A tyrosine on a strand, with an isoleucine two residues along and a helical aspartate nearby, marked the binding site on the target, the signal recognition particle 19 kDa protein of flowering plants (Mesangiospermae).

Target sequence: MDGGGGDLRSTIKKWNVIYPVYLNSKKTVAEGRRIAASKACPDPTCIEIADCCSHLKIPYAIELDKAYPRDFFQVGRVRVQLKKDDGSPVNPAIKTKKQLMIQIAELVPKHHGRTKKQESAPSSSASGSSKNTKGGKKKK

Starting minibinder, 85 residues: QKLSEEDLSDFRNVFITYIHQKGKGLSDEEIKELNPPPFEIFKDYDVFKRFVDENIEEFEKLPYEEKKKEMRRLYLRFKEEYLNQ

This is the structural model for those sequences.
């Protein structure tokens, strides 16, 4: 029960953590993807993951200040509760973190937020995705 | 007055989770059911809710660096309001 921080924080620290990269079909396993590319989805955000958790009735906490270190535009992570205090699953259809991630990845492209907004086109294609040294601000 | 980075982080995360849940149209009871334990530290849910609702529009307008400063100010104001009750 008391795994680390003590207080209320220790309860949340026992929850599973999902970073968006875990579900991202545009990333390799070496880059952080944790489900098969055929089951993943392109460029999920932690807000979209949280939306899916709400739909699946999975308790969650959005931690926007806990970004994956190398991704300023894909900030945040989502903590999720898979099991009740007695050890039974919160959602009987979802017994593992991987099962949850697969279900989230199936839902993200089908959500109306995707049919309405285009998140990747304007900013990520403009930002030096092709070259590292073409006159960047700082060299090493 | 007293600023703990852990308490600020918890406040930010709860603030953002609440905004998300309200934007999805969840009721107060659904939000309480889906939220993590840190909501219990506020004890007066109506005070927290009113505080967030009063500040969300101005907060969302700010650039990222200004949002960081504003979150600290909002946290301190929330503490003062909670203690004054």
């Amino acid at each position: 029960m008391d795994g680390g921080g003590g207080d209320l924080r220790s309860t949340i620290k026992k929850w599973n953590v999902i970073y968006p990269v875990y579900l991202n079909s545009k990333k390799t396993v070496a880059e952080g993807r944790r489900i098969a590319a055929s089951k993943a989805c392109p460029d999920p955000t932690c807000i979209e993951i949280a939306d899916c958790c709400s739909h699946l009735k999975i308790p969650y906490a959005i931690e926007l200040d806990k970004a994956y270190p190398r991704d300023f535009f894909q900030v945040g992570r989502v903590r999720v509760q898979l099991k009740k205090d007695d050890g039974s699953p919160v959602n009987p259809a979802i017994k593992t973190k991987k099962q949850l991630m697969i279900q989230i990845a199936e839902l993200v492209p089908k959500h109306h937020g995707r049919t309405k907004k285009q998140e990747s086109a304007p900013s990520s294609s403009a930002s030096g995705s092709s070259k590292n040294t073409k006159g960047g601000k700082k060299k090493k | 007055q007293k600023l703990s980075e852990e308490d600020l982080s918890d406040f930010r995360n709860v603030f953002i989770t609440y905004i998300h849940q309200k934007g999805k149209g969840l009721s107060d009871e659904e939000i309480k059911e889906l939220n993590p334990p840190p909501f219990e530290i506020f004890k007066d849910y109506d005070v927290f809710k009113r505080f967030v609702d009063e500040n969300i529009e101005e907060f969302e307008k700010l650039p990222y660096e200004e949002k960081k400063k504003e979150m600290r100010r909002l946290y301190l104001r929330f503490k003062e309001e909670y203690l004054n009750q």

The binder's first helix lay along target Tyr60 and Ile62, with salt bridges to target Arg9 and Asp51 at opposite ends. Binder prolines 36 to 38 covered a patch around target Ile12 and Trp15. Each trial made replacements in the parent, the best binder up to that point. All structures and outcomes here were computed predictions, not laboratory measurements.

## Trial 1: Glu6 and Asp10

With aspartate in place of Glu6 and glycine in place of Asp10, the design was predicted to bind worse. Both original residues had rested against target Arg9, with Asp10 forming a salt bridge, and the variant could not be placed reliably. Glycine may have cost both that bridge and some helix stability.

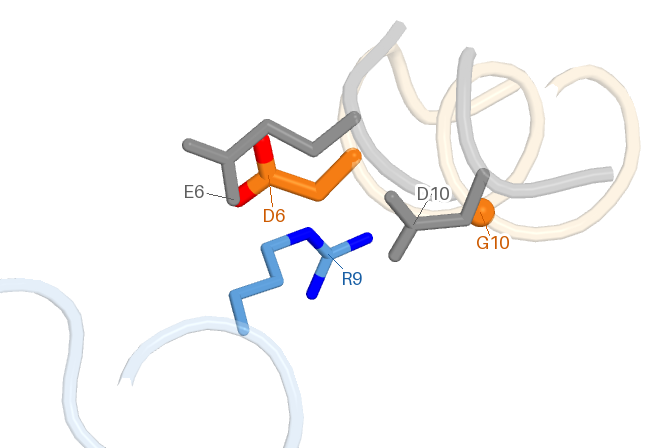
Aspartate in place of Glu6 and glycine in place of Asp10, overlaid on the parent's pose, with old side chains gray, new ones orange and target Arg9 blue. Each close-up shows one of several predicted models, with close polar atoms joined by dashes; the text follows the consensus of the predictions, so the two can differ.

## Trial 2: Leu26

Valine in place of Leu26 was expected to come out about level with the parent, which was kept. Either loop residue only grazed target Ser54. Elsewhere, binder Arg12 shifted from target Asp65 to Leu64 and Tyr68, without evident benefit.

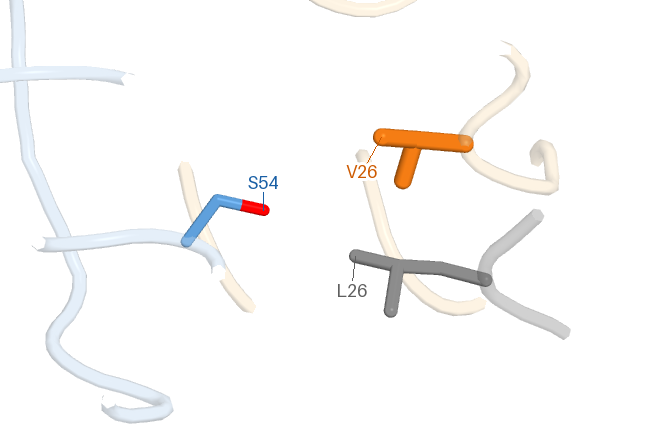
Valine in place of Leu26, beside target Ser54.

## Trial 3: Gln21 and Leu34

Glycine in place of Gln21, with isoleucine in place of Leu34, was a predicted regression. Gln21 had packed against and hydrogen-bonded to target Tyr60, while Leu34 had met target Lys57. No dependable pose emerged; losing the glutamine side chain was a plausible cause, though not an isolated one.

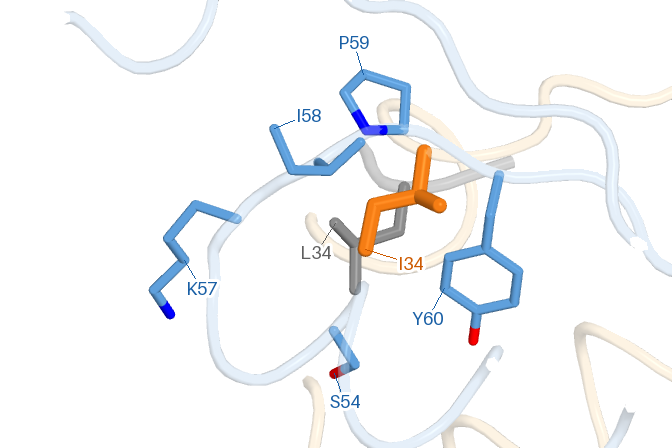
Isoleucine in place of Leu34, with target Ser54 and Lys57 through Tyr60.

## Trial 4: Ile41

The modeled complex suggested that methionine in place of Ile41 left binding much the same, and it was not adopted. A glancing contact with target Leu8 became one with target Arg9, consistent with a peripheral position.

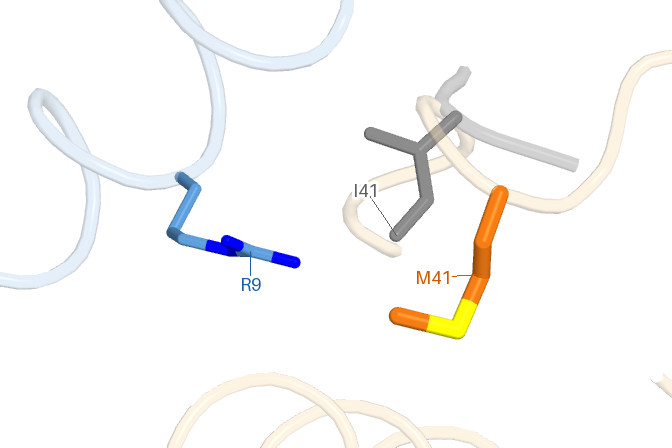
Methionine in place of Ile41 near target Arg9, with the parent overlaid on the new pose.

## Trial 5: Lys24 and Glu30

With glutamine in place of Lys24 and arginine in place of Glu30, predicted binding was impaired. Lys24 had formed a salt bridge with target Asp51, and Glu30 had brushed target Lys57. The new pose was uncertain, but neutral glutamine could not have kept the bridge, and arginine may have repelled the target lysine.

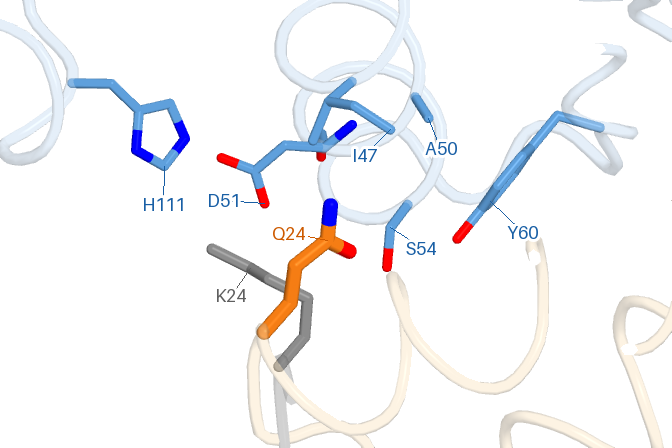
Glutamine in place of Lys24, overlaid on the parent's pose near target Asp51, Ser54 and Tyr60.

## Trial 6: Pro38 and Lys43

With isoleucine in place of Pro38 and glycine in place of Lys43, the design was predicted to bind better and became the parent. Ile38 kept the proline's contact with target Ile12 and also reached target Ala61, while position 43 stayed unengaged. Broader hydrophobic packing may have helped, although a loop effect from glycine remained possible.

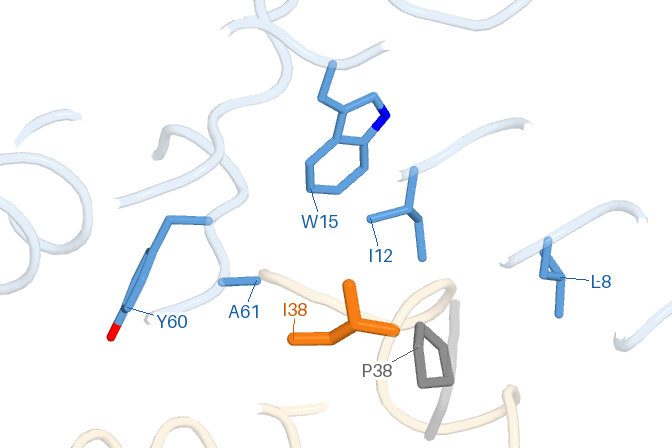
Isoleucine in place of Pro38, with target Ile12, Trp15 and Ala61.

## Trial 7: Thr17 and Asn35

Phenylalanine in place of Thr17, with leucine in place of Asn35, was expected to fall far behind the parent. Thr17 and Asn35 had hydrogen-bonded to the target backbone at Ile62 and Tyr60, respectively. Neither new side chain could do so, and phenylalanine may have crowded the strand. No reliable pose was found.

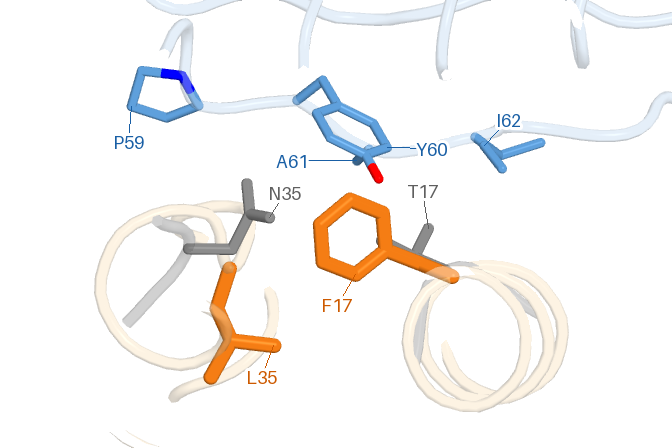
Phenylalanine in place of Thr17 and leucine in place of Asn35, overlaid on the parent's pose along target Pro59 through Ile62.

## Trial 8: Asn13 and Lys24

Serine in place of Asn13, with arginine in place of Lys24, was a computed improvement, and both were carried forward. Position 13 gave up packing against target Ile62 and Glu63, and its hydrogen bond moved along the target backbone from Leu64 to Ile62. Arg24 preserved the bridge to target Asp51, and binder Phe42 newly met target Arg9. Either replacement could have supplied the gain.

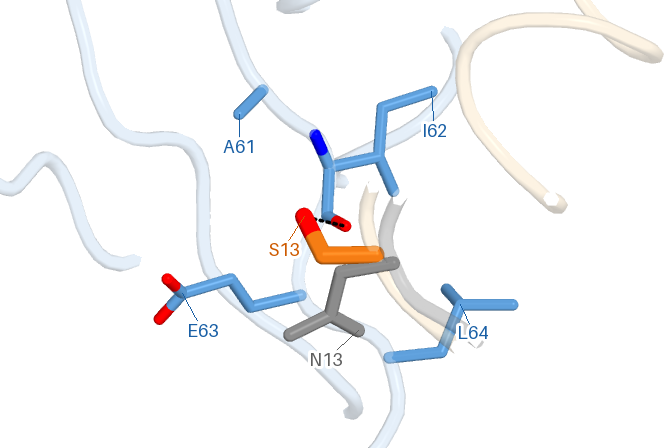
Serine in place of Asn13, beside target Ala61 through Leu64.

## Trial 9: Lys67

Modeling suggested that arginine in place of Lys67 did not appreciably change binding, so the parent stood. Neither side chain, on the binder's fifth helix, held a lasting target contact.

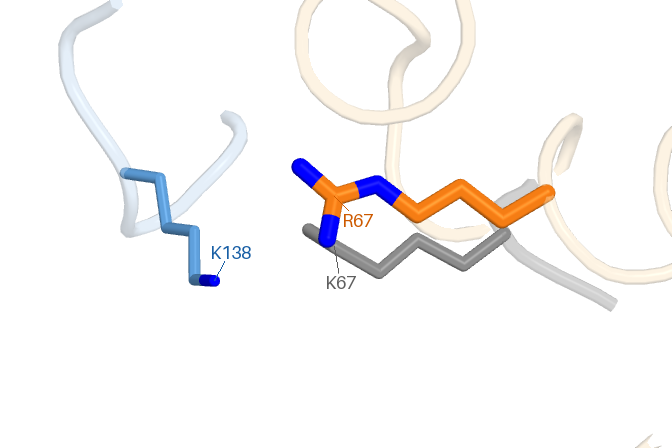
Arginine in place of Lys67, with target Lys138.

## Trial 10: Asn35 and Ile38

With proline in place of Asn35 and methionine in place of Ile38, predicted binding was severely impaired. Proline, which has no hydrogen-bond donor, lost the bond to the backbone of target Tyr60 and only skimmed target Pro59. Met38 retained target Ile12 and Ala61 but not Trp15. A third consecutive proline may also have distorted the binder's loop.

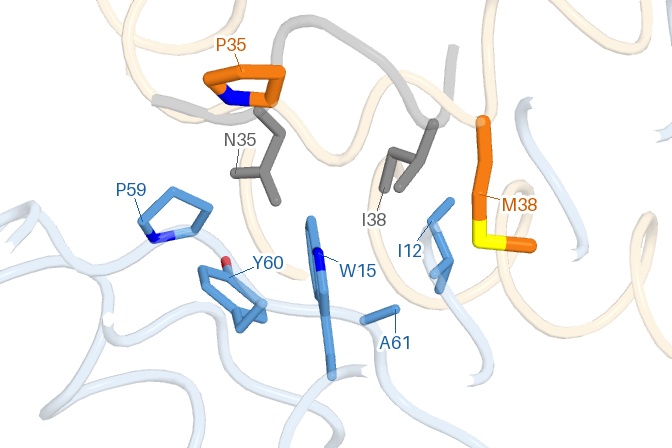
Proline in place of Asn35 and methionine in place of Ile38, with target Ile12, Trp15, Pro59 and Tyr60.

## Trial 11: Arg24 and Tyr82

With lysine in place of Arg24 and phenylalanine in place of Tyr82, the design was predicted to bind worse. Lysine kept the salt bridge to target Asp51 without arginine's packing, and binder Phe42 left target Arg9. Position 82 had no steady contact either way. Alongside trial 8, this suggested a preference for arginine without isolating it.

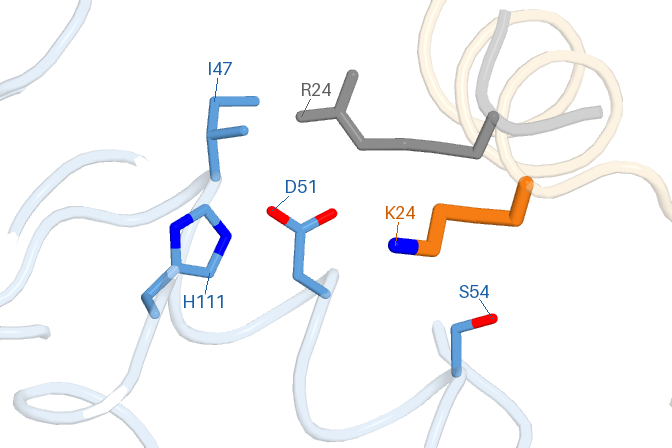
Lysine in place of Arg24, near target Ile47, Asp51 and Ser54.

## Trial 12: Ile16

Valine in place of Ile16 was expected to finish roughly even with the parent and was not retained. Both residues packed against target Ile62 and Leu64, so the smaller branched side chain apparently sufficed.

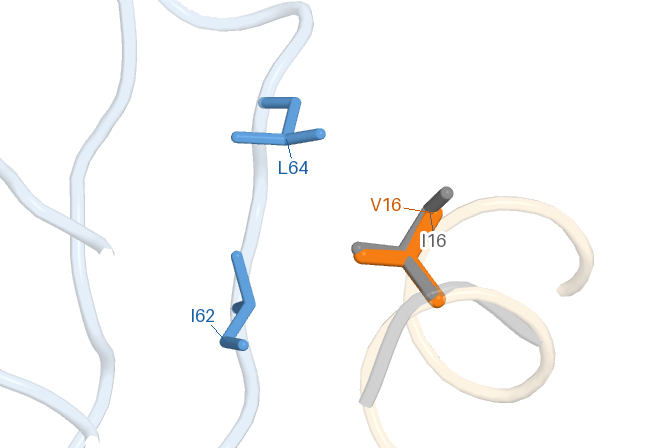
Valine in place of Ile16, with target Ile62 and Leu64.

## Trial 13: Thr17 and Ile38

Aspartate in place of Thr17, with leucine in place of Ile38, was a large predicted regression with no trustworthy pose. Thr17 had engaged target Tyr60 and the Ile62 backbone, and Ile38 had covered target Ile12, Trp15 and Ala61. Burying a charge against the strand was probably costly, though, as in trial 7, Thr17 was not replaced alone.

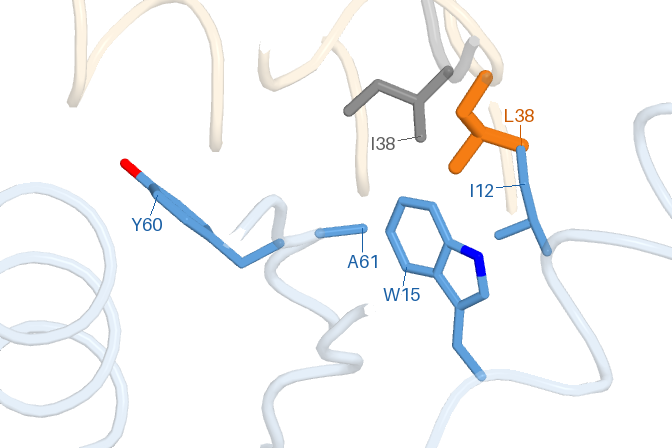
Leucine in place of Ile38, overlaid on the parent's pose near target Ile12, Trp15 and Ala61.

## Trial 14: Asp7

The modeled complex suggested that asparagine in place of Asp7 tightened binding, making this the new parent. The salt bridge to target Arg9 disappeared, so local contacts did not explain the gain. Farther away, binder Leu34 gained packing against target Ile58 and a backbone-to-backbone hydrogen bond with target Tyr60, and binder Pro36 met target Trp15. This may have outweighed contacts lost by binder Asn35 and Ile38.

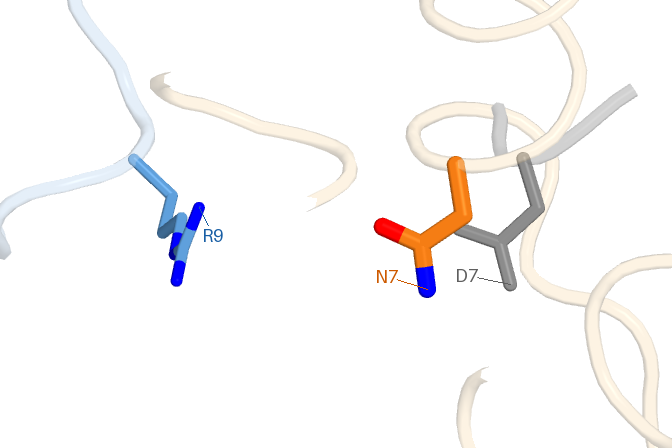
Asparagine in place of Asp7, with target Arg9.

## Trial 15: Arg77 and Phe78

With glutamate in place of Arg77 and tyrosine in place of Phe78, predicted binding improved, and both joined the parent. Neither position steadily touched the target before or after, while binder Glu6 and Glu40 lost polar links to target Lys13 and Thr11. The contacts left this result unexplained.

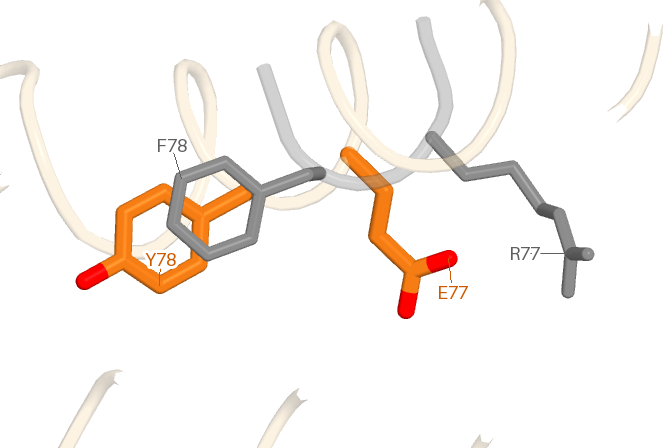
Glutamate in place of Arg77 and tyrosine in place of Phe78, with no target residue near enough to draw.

## Trial 16: His20 and Glu40

With phenylalanine in place of His20 and arginine in place of Glu40, the design was predicted to bind worse. Phe20 added packing against target Ile47, Ala50 and Asp51 but lost histidine's hydrogen bond to that aspartate. Previously unengaged, position 40 formed a salt bridge with target Asp85. The additions apparently failed to offset the lost bond.

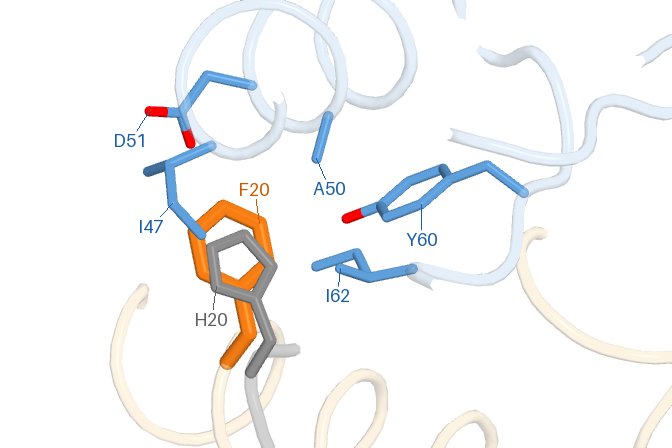
Phenylalanine in place of His20, among target Ile47, Ala50, Asp51, Tyr60 and Ile62.

## Trial 17: Leu34 and Pro36

Methionine in place of Leu34, with alanine in place of Pro36, was expected to trail the parent by a wide margin. Met34 kept only target Lys57, losing Ser54, Ile58 and the backbone bond with Tyr60. Ala36 gave up target Trp15 and Pro59. Both original shapes may have helped seat this segment.

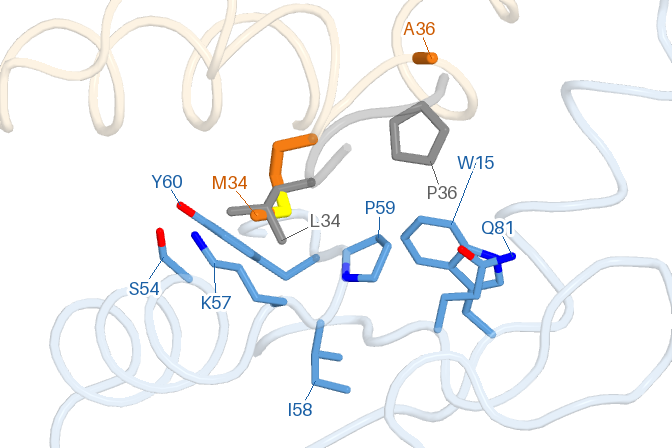
Methionine in place of Leu34 and alanine in place of Pro36, with target Trp15, Ser54 and Lys57 through Tyr60.

## Trial 18: His20 and Glu40

Tyrosine in place of His20, with lysine in place of Glu40, brought essentially no predicted change, and the parent stayed. Tyr20 traded packing against target Tyr60 for Ile47 but kept the hydrogen bond to target Asp51, while Lys40 bridged to target Asp85. Since trial 16 shared that bridge, the hydrogen bond was the likelier distinction.

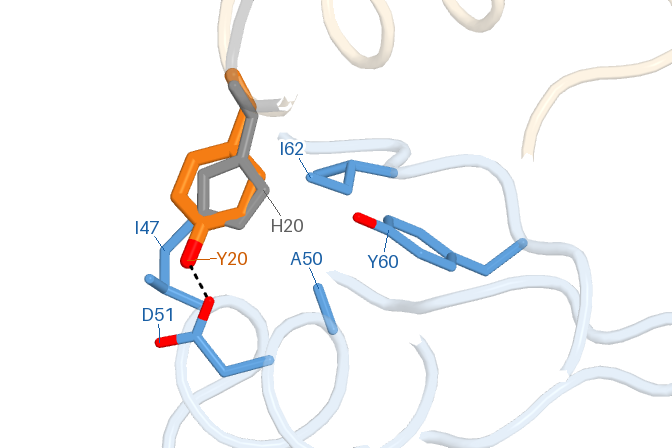
Tyrosine in place of His20, among target Ile47, Asp51, Tyr60 and Ile62.

## What the predictions favored

The best design came from trial 15 and was predicted to bind far better than the start.

Final sequence: QKLSEENLSDFRSVFITYIHQKGRGLSDEEIKELNPPIFEIFGDYDVFKRFVDENIEEFEKLPYEEKKKEMRRLYLEYKEEYLNQ

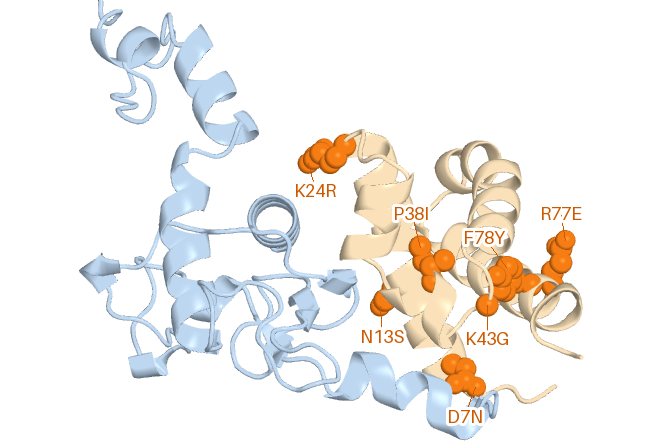
The final complex, with the target pale blue, the binder pale orange and side chains that differ from the start as orange spheres.

The predictions favored a binder helix that combined packing with hydrogen bonds along the target strand. Small, polar Thr17 reached the backbone of target Ile62, and Gln21 engaged target Tyr60. Target Asp51 appeared to prefer a hydrogen-bonding ring, histidine or tyrosine, at binder position 20 and a positive charge, probably best as arginine, at 24. Binder Leu34, Pro36 and Pro37 supplied compact nonpolar contacts spanning target Ile58, Pro59, Trp15 and Ile12. Binder Asp10 and Arg12 added salt bridges to target Lys13 and Asp65, whereas neutral asparagine was favored over aspartate at 7.

Binder positions 16, 26, 41 and 67 tolerated conservative replacements. The predictions argued against glycine at 10 or 21, bulk or negative charge at 17, a ring without a hydrogen-bond donor at 20, a neutral residue at 24, and reshaping residues 34 to 36, although each of these cautions rested on paired replacements.